# Designing a nanobody against a Microlunatus HPt domain

Target, the HPt (histidine-containing phosphotransfer) domain-containing protein from Microlunatus: MGAMTDSDRPSPSPEAVFDSISAQAQETNRIRVEALAEVILRSDPTGLSEDDRRQAKDLAHQIAGSAGTFGFDLASEVARQVEQLLLREPDSAQLAELEQQVVELRSALA

Starting nanobody, numbered sequentially along the chain rather than by an antibody scheme: QVQLQESGGGLVQTGGSLRLSCKASGRTSSLNYMAWSRQAPGKQREFVASILFQLDLTYYSGSVKGRFTVSRDNAKETVYLQMNDLKPEDSAVYYCAASEGIEGARSLEVYDYWGRGTQVTVSS

Here is the predicted structure of the unmutated complex.
């Protein structure tokens, strides 16, 4: 009886490799949306600081790109809308819309 | 299963600086956040700063933003709090905390592990 070598092991299918990478990307996006929610959904009477806006915009951008790459189209589209609302300082109506979109994104990535 | 040990507290004059350290030991691989809180005599414990490990994102209370910086050294399993431009109202026992969760980084309820604290005293 010979020992199995690495060349004798079944290689994972392309579908299994894609599924594994997709699951990792989804977990990273769950972490990203929780960080985004921490910035956006903690209401602050003084509004959204410049540093927080840029951090949130970068998170939304990363979610949109990653979700789109792996076929999570709803999450990608909602994340793009969040990113667009963060391109400049939102007014109060835009902040309310932003909060709603972040809640939706959080649900889509759960 | 996680133990936290703060160090670096002491007495400092107004305007001075201190750096606190928190070393984590035990089953640290599951931790997502580490944080600093503080409690002055007769006051409730309040959030100071936190760091999300996987994204290296930091959060600060409004009272310390711009003066305090949280950072980490993964090789030493240590989180730091650099405190600059210290004021008498910063005088407190500072506690290190850690969480395995991914939400509510500014909320003290999410932290399951706590250190024993280190005293910071800022004199006039």
């Amino acid at each position: 009886m010979g020992a199995m070598t690495d060349s004798d092991r079944p290689s994972p299918s392309p579908e299994a490799v894609f599924d594994s990478i997709s699951a990792q990307a989804q977990e990273t996006n769950r972490i990203r949306v929780e960080a985004l929610a921490e910035v956006i959904l903690r209401s602050d009477p003084t509004g959204l600081s410049e540093d927080d806006r840029r951090q949130a915009k970068d998170l939304a951008h990363q979610i949109a790109g990653s979700a789109g790459t792996f076929g999570f189209d709803l999450a990608s589209e909602v994340a793009r809308q969040v990113e667009q609302l963060l391109l400049r300082e939102p007014d109060s109506a835009q902040l309310a819309e932003l909060e709603q979109q972040v809640v939706e994104l959080r649900s889509a990535l759960a | 299963q996680v133990q936290l040990q703060e160090s670096g507290g002491g007495l400092v004059q107004t305007g001075g600086s201190l750096r606190l350290s928190c070393k984590a030991s035990g089953r640290t691989s599951s931790l997502n956040y580490m944080a600093w809180s503080r409690q002055a005599p007769g006051k409730q414990r309040e959030f100071v700063a936190s760091i999300l490990f996987q994204l290296d994102l930091t959060y600060y209370s409004g009272s310390v933003k711009g003066r305090f910086t949280v950072s980490r050294d993964n090789a030493k399993e240590t989180v730091y709090l650099q405190m600059n431009d210290l004021k008498p109202e910063d005088s407190a026992v500072y506690y290190c905390a850690a969480s395995e969760g991914i939400e509510g980084a500014r909320s003290l309820e999410v932290y399951d592990y706590w250190g024993r604290g280190t005293q910071v005293t800022v004199s006039s």

Every structure and binding outcome here comes from computation rather than experiment.

## Contacts from CDR2 and CDR3

Relative to the starting design, would L55S + A105R be expected to raise or lower binding?

Prediction: Lower it sharply, with no reliable bound pose. Binder L55 in CDR2 packs against target I31 and R32, while binder A105 in CDR3 touches target E38 and hydrogen-bonds to it through the backbone. Serine gives up nonpolar surface, and arginine may be too bulky despite its complementary charge. Either could be responsible, and the start remains the running best.

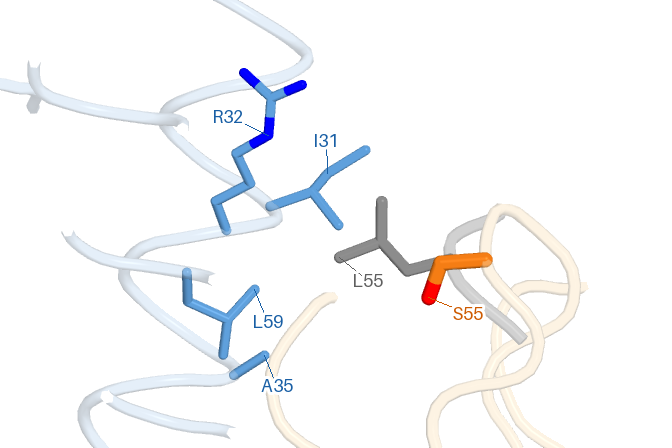
L55S, overlaid on the earlier pose near target I31, R32, A35 and L59, with the old side chain gray, the new one orange and target residues blue. In every panel, a dashed line is a polar contact in that particular model; the text follows the consensus of the predictions, so the two can differ.

Will Y59Q + I102S let the binder engage the target more strongly?

Prediction: No, far less strongly. Binder Y59 rests on target E38, and binder I102 lies against target R30, I31 and E34. Both replacements are smaller and more polar, so lost packing may explain why the model cannot place this design convincingly.

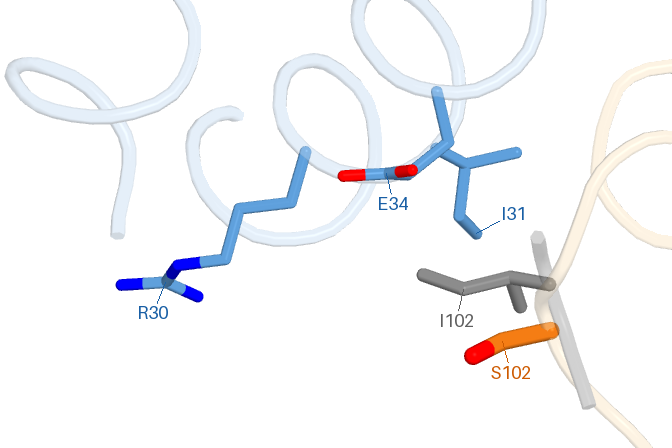
I102S beside target R30, I31 and E34.

Should we expect L55T + Y59P to boost binding?

Prediction: No, expect a steep decline and an uncertain pose. Threonine offers target I31 and R32 a shorter, more polar partner than leucine. Proline removes the ring that meets target E38 and may distort the binder's backbone.

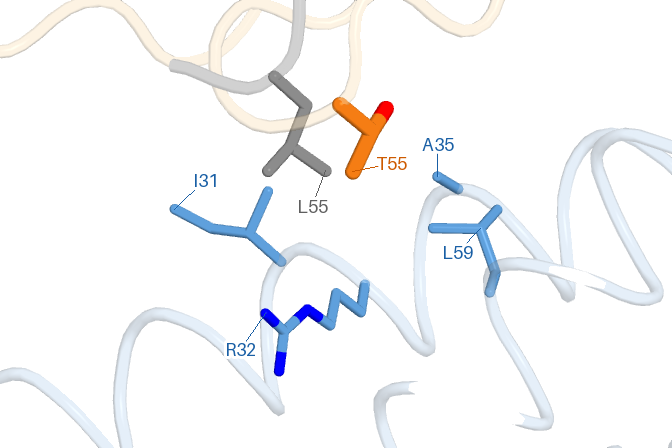
L55T near target I31, R32, A35 and L59.

Should L55F + T58Q be considered a gain-of-binding design?

Prediction: No, it loses heavily and finds no dependable docking position. Phenylalanine keeps binder position 55 nonpolar but presents a wider, rigid ring to target I31 and R32. Binder T58 only grazes target Q55. Leucine's particular shape may matter, although every change to it has come with a second mutation.

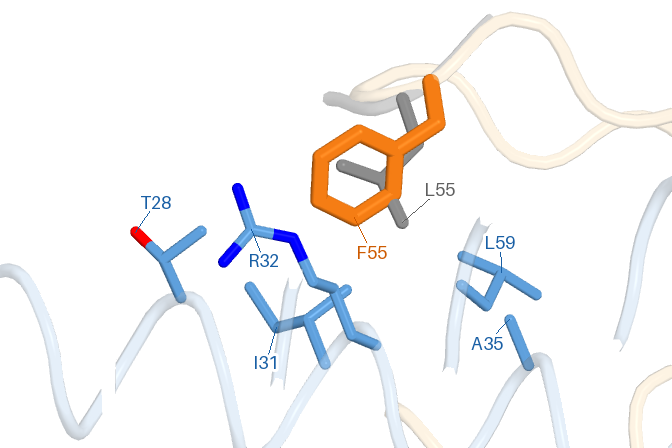
L55F among target T28, I31, R32, A35 and L59.

Does T58S + R106W help or hurt modelled binding?

Prediction: It hurts badly, leaving the pose unresolved. Binder R106 makes a salt bridge and a backbone hydrogen bond with target E38, and packs against it and the similarly charged target R42. Tryptophan removes that repulsion but cannot form the salt bridge. This seems a likelier cause than trimming the peripheral binder T58.

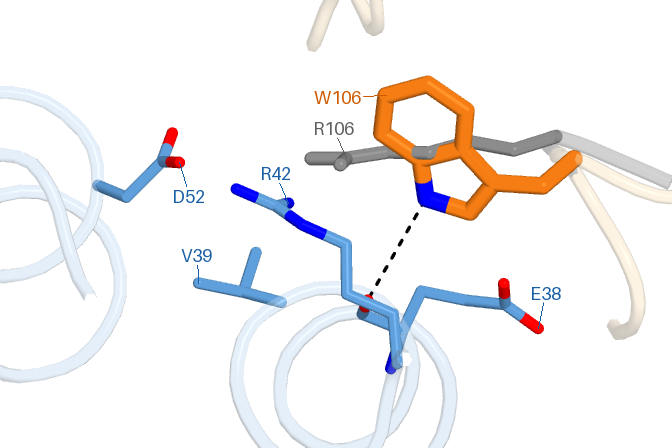
R106W near target E38, V39, R42 and D52.

Would I102L + E103G be expected to raise or lower binding?

Prediction: Lower it, and the pose is in doubt. Leucine preserves the nonpolar character that binder I102 brings to target R30, I31 and E34. Glycine relieves the like-charge contact between binder E103 and target E34, but also removes a salt bridge to the target's own R106 and makes the loop more flexible. The two effects cannot be separated here.

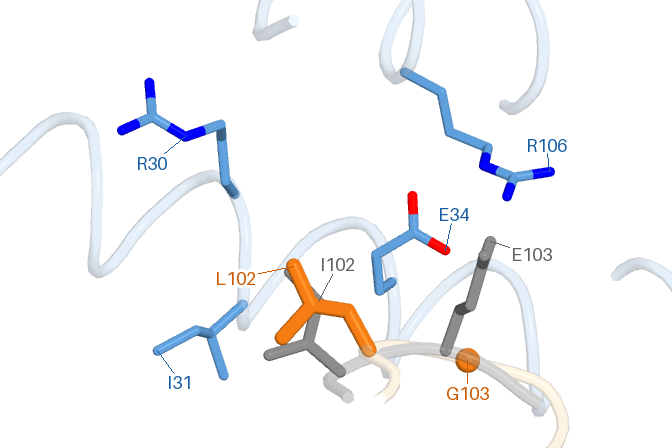
I102L + E103G with target R30, I31, E34 and R106.

## The loops around target I31 and E38

Will N32Y + F53L let the binder engage the target more strongly?

Prediction: Yes, more strongly. Binder N32 in CDR1 has no lasting target contact, whereas tyrosine reaches far enough to pack on target I31 and hydrogen-bond to target E27. Binder position 53 makes no consistent contact with either side chain, though it could act indirectly. In CDR3, binder E103 stops packing on target E34 and binder R106 stops packing on target R42. The new tyrosine contacts are a plausible source of the gain, and both mutations enter the running best.

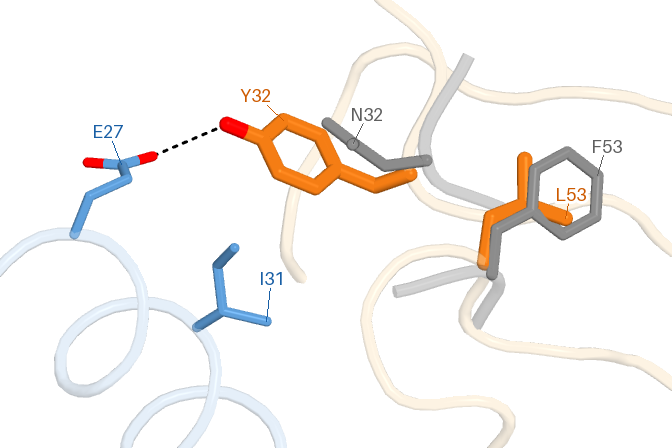
N32Y + F53L with target E27 and I31.

Should we expect G104F + R106N to boost binding?

Prediction: No, expect a large decline, with no credible complex. In the running best, the backbone of binder G104 hydrogen-bonds to target E38, and binder R106 now forms a salt bridge with target D52. Asparagine cannot supply that charge, and phenylalanine may crowd a loop that runs close to the target.

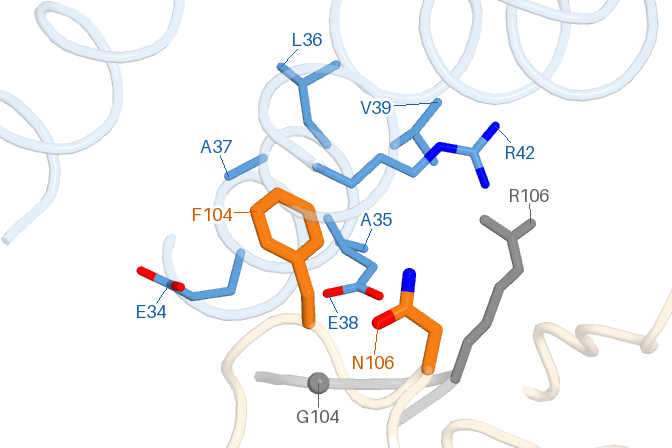
G104F + R106N overlaid on the earlier pose, near target E34, A35, E38, V39 and R42.

Should L52I + Q54S be considered a gain-of-binding design?

Prediction: No, it loses a great deal, and its placement is unreliable. Binder L52 and Q54 both pack against target I31. Isoleucine branches closer to the backbone and serine has less reach, so together they may spoil the fit around that nonpolar side chain.

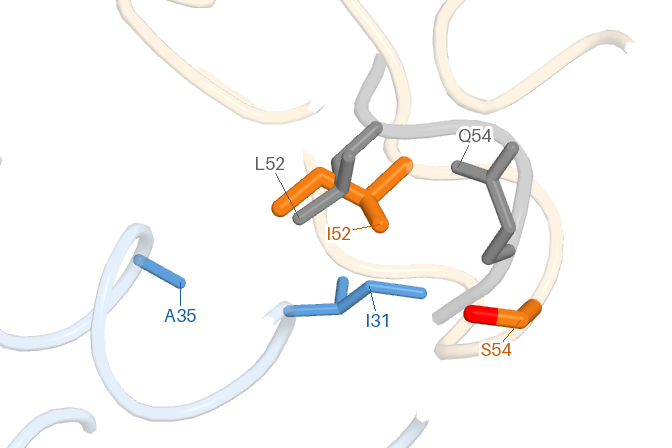
L52I + Q54S beside target I31 and A35.

Does G104N help or hurt modelled binding?

Prediction: It hurts. The backbone hydrogen bond to target E38 survives, and binder Y32 even gains one to target R30, so the contacts do not explain the decline. Glycine may allow a loop shape or a close approach that larger residues make difficult.

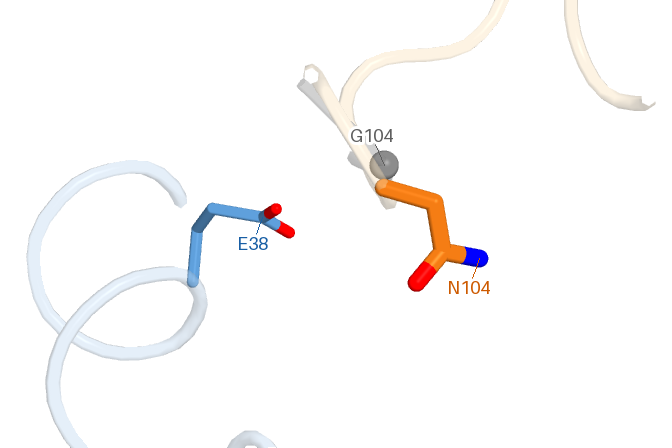
G104N next to target E38.

Relative to the running best, would Y32H + I102Y be expected to raise or lower binding?

Prediction: Raise it, most likely. Histidine at binder position 32 gives up the contacts with target E27 and I31, so these are evidently dispensable in this combination. Tyrosine at 102 packs on target I31 and E34, as isoleucine does. Elsewhere, hydrogen bonds appear from binder Y33 to target E38 and from binder Y59 to target Q55. A small repositioning of the interface may underlie the gain, which cannot be assigned to either mutation alone. Both are carried forward.

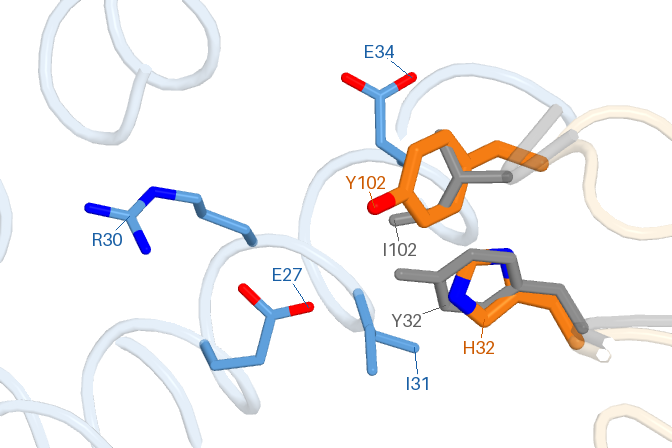
Y32H + I102Y with target E27, R30, I31 and E34.

## Around target I31, Q55 and L59

Will L52M + E103K let the binder engage the target more strongly?

Prediction: No, much less strongly, and no clear pose emerges. Methionine replaces the branched binder L52 on target I31 with a longer, more flexible chain. Binder E103 only brushes target E38. Lysine might suit the nearby glutamates but could be repelled by target R106, so either mutation may be at fault.

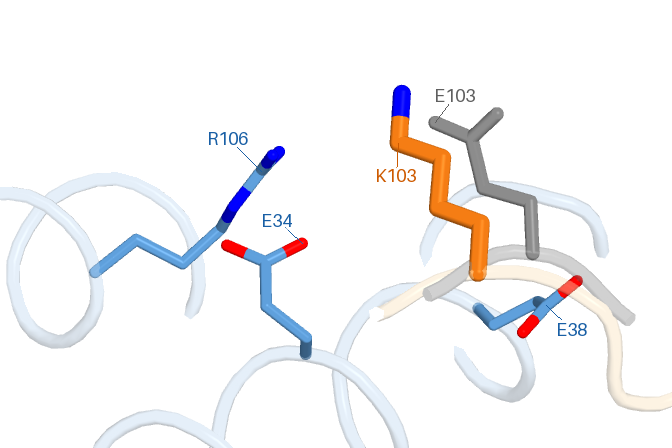
E103K near target E34, E38 and R106.

Should we expect L57F to boost binding?

Prediction: No, expect a severe drop, with the binder no longer confidently placed. Binder L57 packs against target Q55 and L59. Because this mutation stands alone, it shows that being nonpolar is not enough here. The aromatic ring is probably too large or the wrong shape for the space leucine fills.

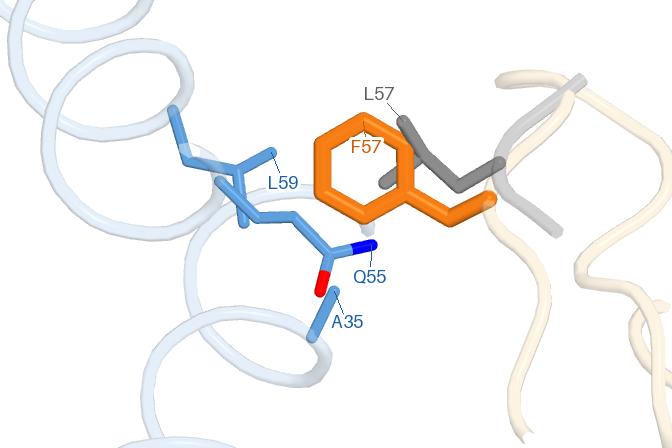
L57F beside target A35, Q55 and L59.

Should Q54N + L57P be considered a gain-of-binding design?

Prediction: No, it loses substantially and has no trustworthy pose. Asparagine keeps the amide of binder Q54 but shortens its reach toward target I31. Proline removes leucine's extension toward target Q55 and L59 and constrains the backbone, so CDR2 may lose packing on both sides.

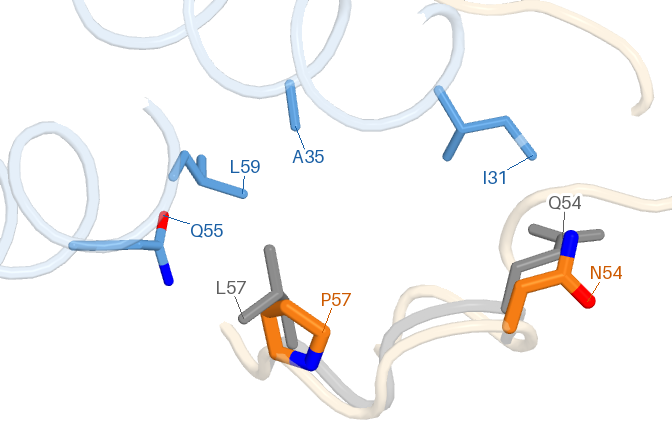
Q54N + L57P overlaid on the earlier pose, with target I31, A35, Q55 and L59.

Does Q54W + L57N help or hurt modelled binding?

Prediction: It hurts greatly, and the binding position becomes uncertain. Tryptophan adds considerable bulk where binder Q54 meets target I31. Asparagine is close to leucine in size but puts a polar amide against target L59. The result fits a need for compact, nonpolar packing at binder position 57, though the tryptophan may also contribute.

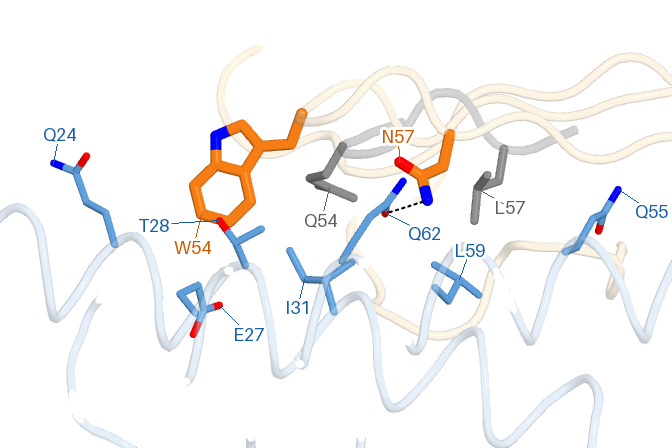
Q54W + L57N among target E27, T28, I31, Q55, L59 and Q62.

## Binder positions 59 and 102 and their neighbours

Would Y59I + Y102I be expected to raise or lower binding?

Prediction: Lower it, most likely. Isoleucine at binder position 59 loses tyrosine's packing and hydrogen bond with target Q55 and only skims target E38. Isoleucine at 102 still meets target I31 and E34 and adds target R30.

The changes spread further. Binder H32 gains contact with target I31 while binder Q54 loses it, binder Y33 loses its bond to target E38, and binder E103 comes near the like charge of target E34. Framework residue K65 of the binder switches its salt bridge from target D51 to D52. Losing Y59 may let the interface shift, but neither mutation is isolated.

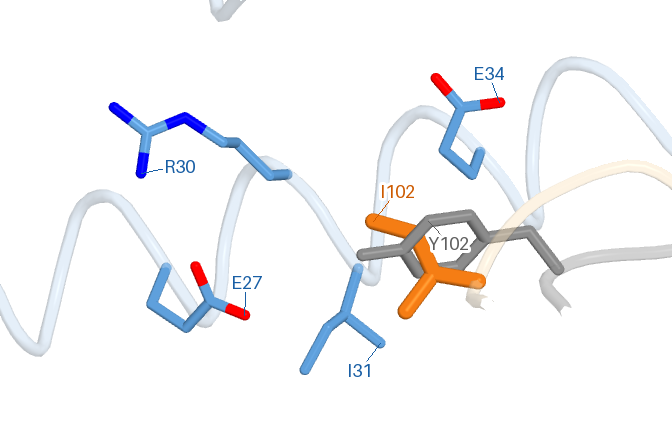
Y102I near target E27, R30, I31 and E34.

Will Y102L let the binder engage the target more strongly?

Prediction: Yes, more strongly. Leucine packs on the same target residues as tyrosine, I31 and E34, and the gain comes despite losing the hydrogen bond from binder Y33 to target E38. The contacts alone do not account for this, but leucine may fit the surface more snugly. The earlier decline with I102L + E103G may therefore reflect the glycine or the different background. L102 joins the running best.

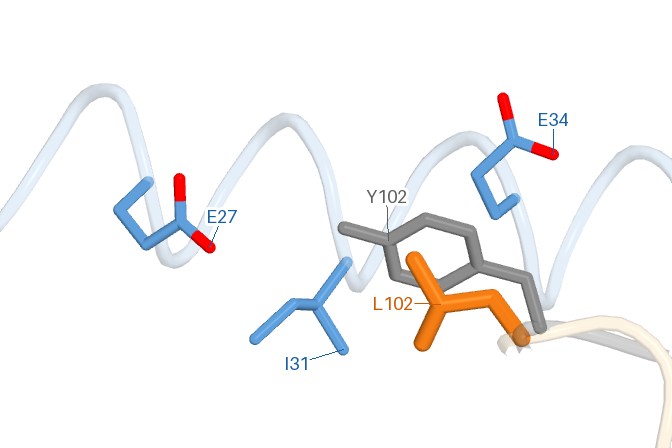
Y102L beside target E27, I31 and E34.

Should we expect L52R + L102V to boost binding?

Prediction: No, expect a major decline and no well-defined complex. Both binder leucines pack on target I31, and L102 also touches target E34. Arginine brings a long, charged side chain to a nonpolar contact, while valine shortens the reach from CDR3. Either could uncover part of target I31.

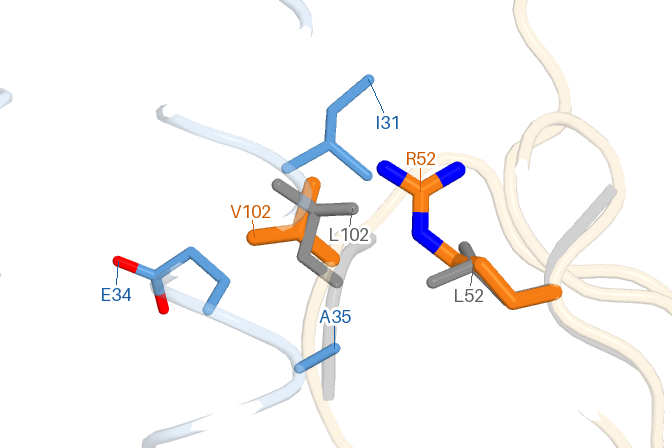
L52R + L102V overlaid on the earlier pose, near target I31, E34 and A35.

Should L57I + Y59W be considered a gain-of-binding design?

Prediction: No, it loses binding. Isoleucine at binder position 57 preserves the packing on target Q55 and L59. Tryptophan at 59 packs on target V39 instead of Q55 and gives up tyrosine's hydrogen bond. That loss is the more visible explanation, though isoleucine's different branching may also carry a cost.

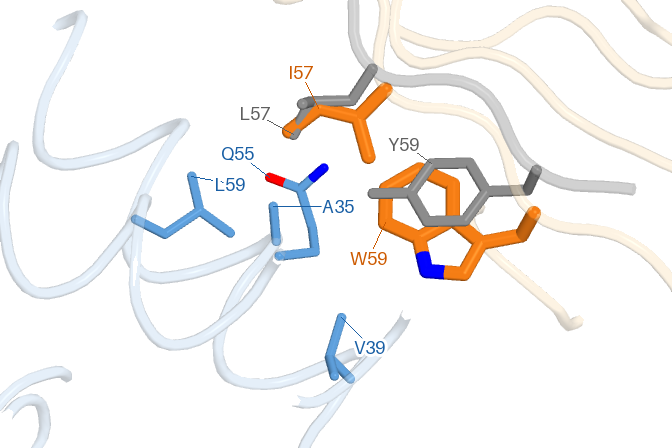
L57I + Y59W with target A35, V39, Q55 and L59.

## The whole interface

The best design overall is the one produced by Y102L. It differs from the start by N32H + F53L + I102L, has a confidently modelled interface, and is predicted to bind far better.

Final nanobody: QVQLQESGGGLVQTGGSLRLSCKASGRTSSLHYMAWSRQAPGKQREFVASILLQLDLTYYSGSVKGRFTVSRDNAKETVYLQMNDLKPEDSAVYYCAASEGLEGARSLEVYDYWGRGTQVTVSS

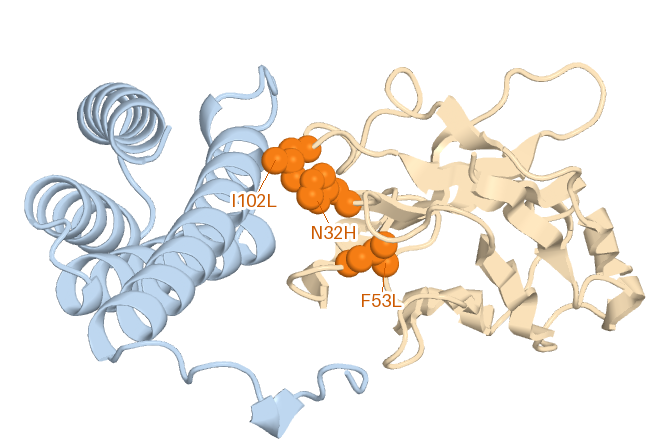
The final complex, with the target pale blue, the binder pale orange and side chains that differ from the start shown as orange spheres.

## What this target wants from a binder

The predictions favor close, mostly nonpolar packing on the target's helices, centred on I31. Binder L52, Q54, L55 and L102 surround that residue, with L55 also reaching target R32 and L102 reaching target E34. Binder L57 covers target Q55 and L59. Single mutations favor leucine over phenylalanine at 57 and over tyrosine at 102. The case for keeping L52, Q54 and L55 rests on paired mutations and is less certain.

Around this core, the models favor specific polar partners. Binder Y59 hydrogen-bonds to target Q55, and binder K65 and R106 form salt bridges with target D51 and D52, respectively, although R106 remains near the like charge of target R42. Small residues appear to suit binder positions 104 and 105, where A105 packs on target E38 and hydrogen-bonds to it through the backbone. Binder H32 and L53 are retained without steady target contacts, and their individual contributions are unknown.

The predictions argue against aromatic, polar or charged replacements for the CDR2 contact leucines, proline at 57 or 59, added bulk at 104, and giving up Y59 or the positive charge at 106. They also caution against judging a design by its hydrogen bonds alone, since modelled binding can fall when one is gained and rise when one is lost.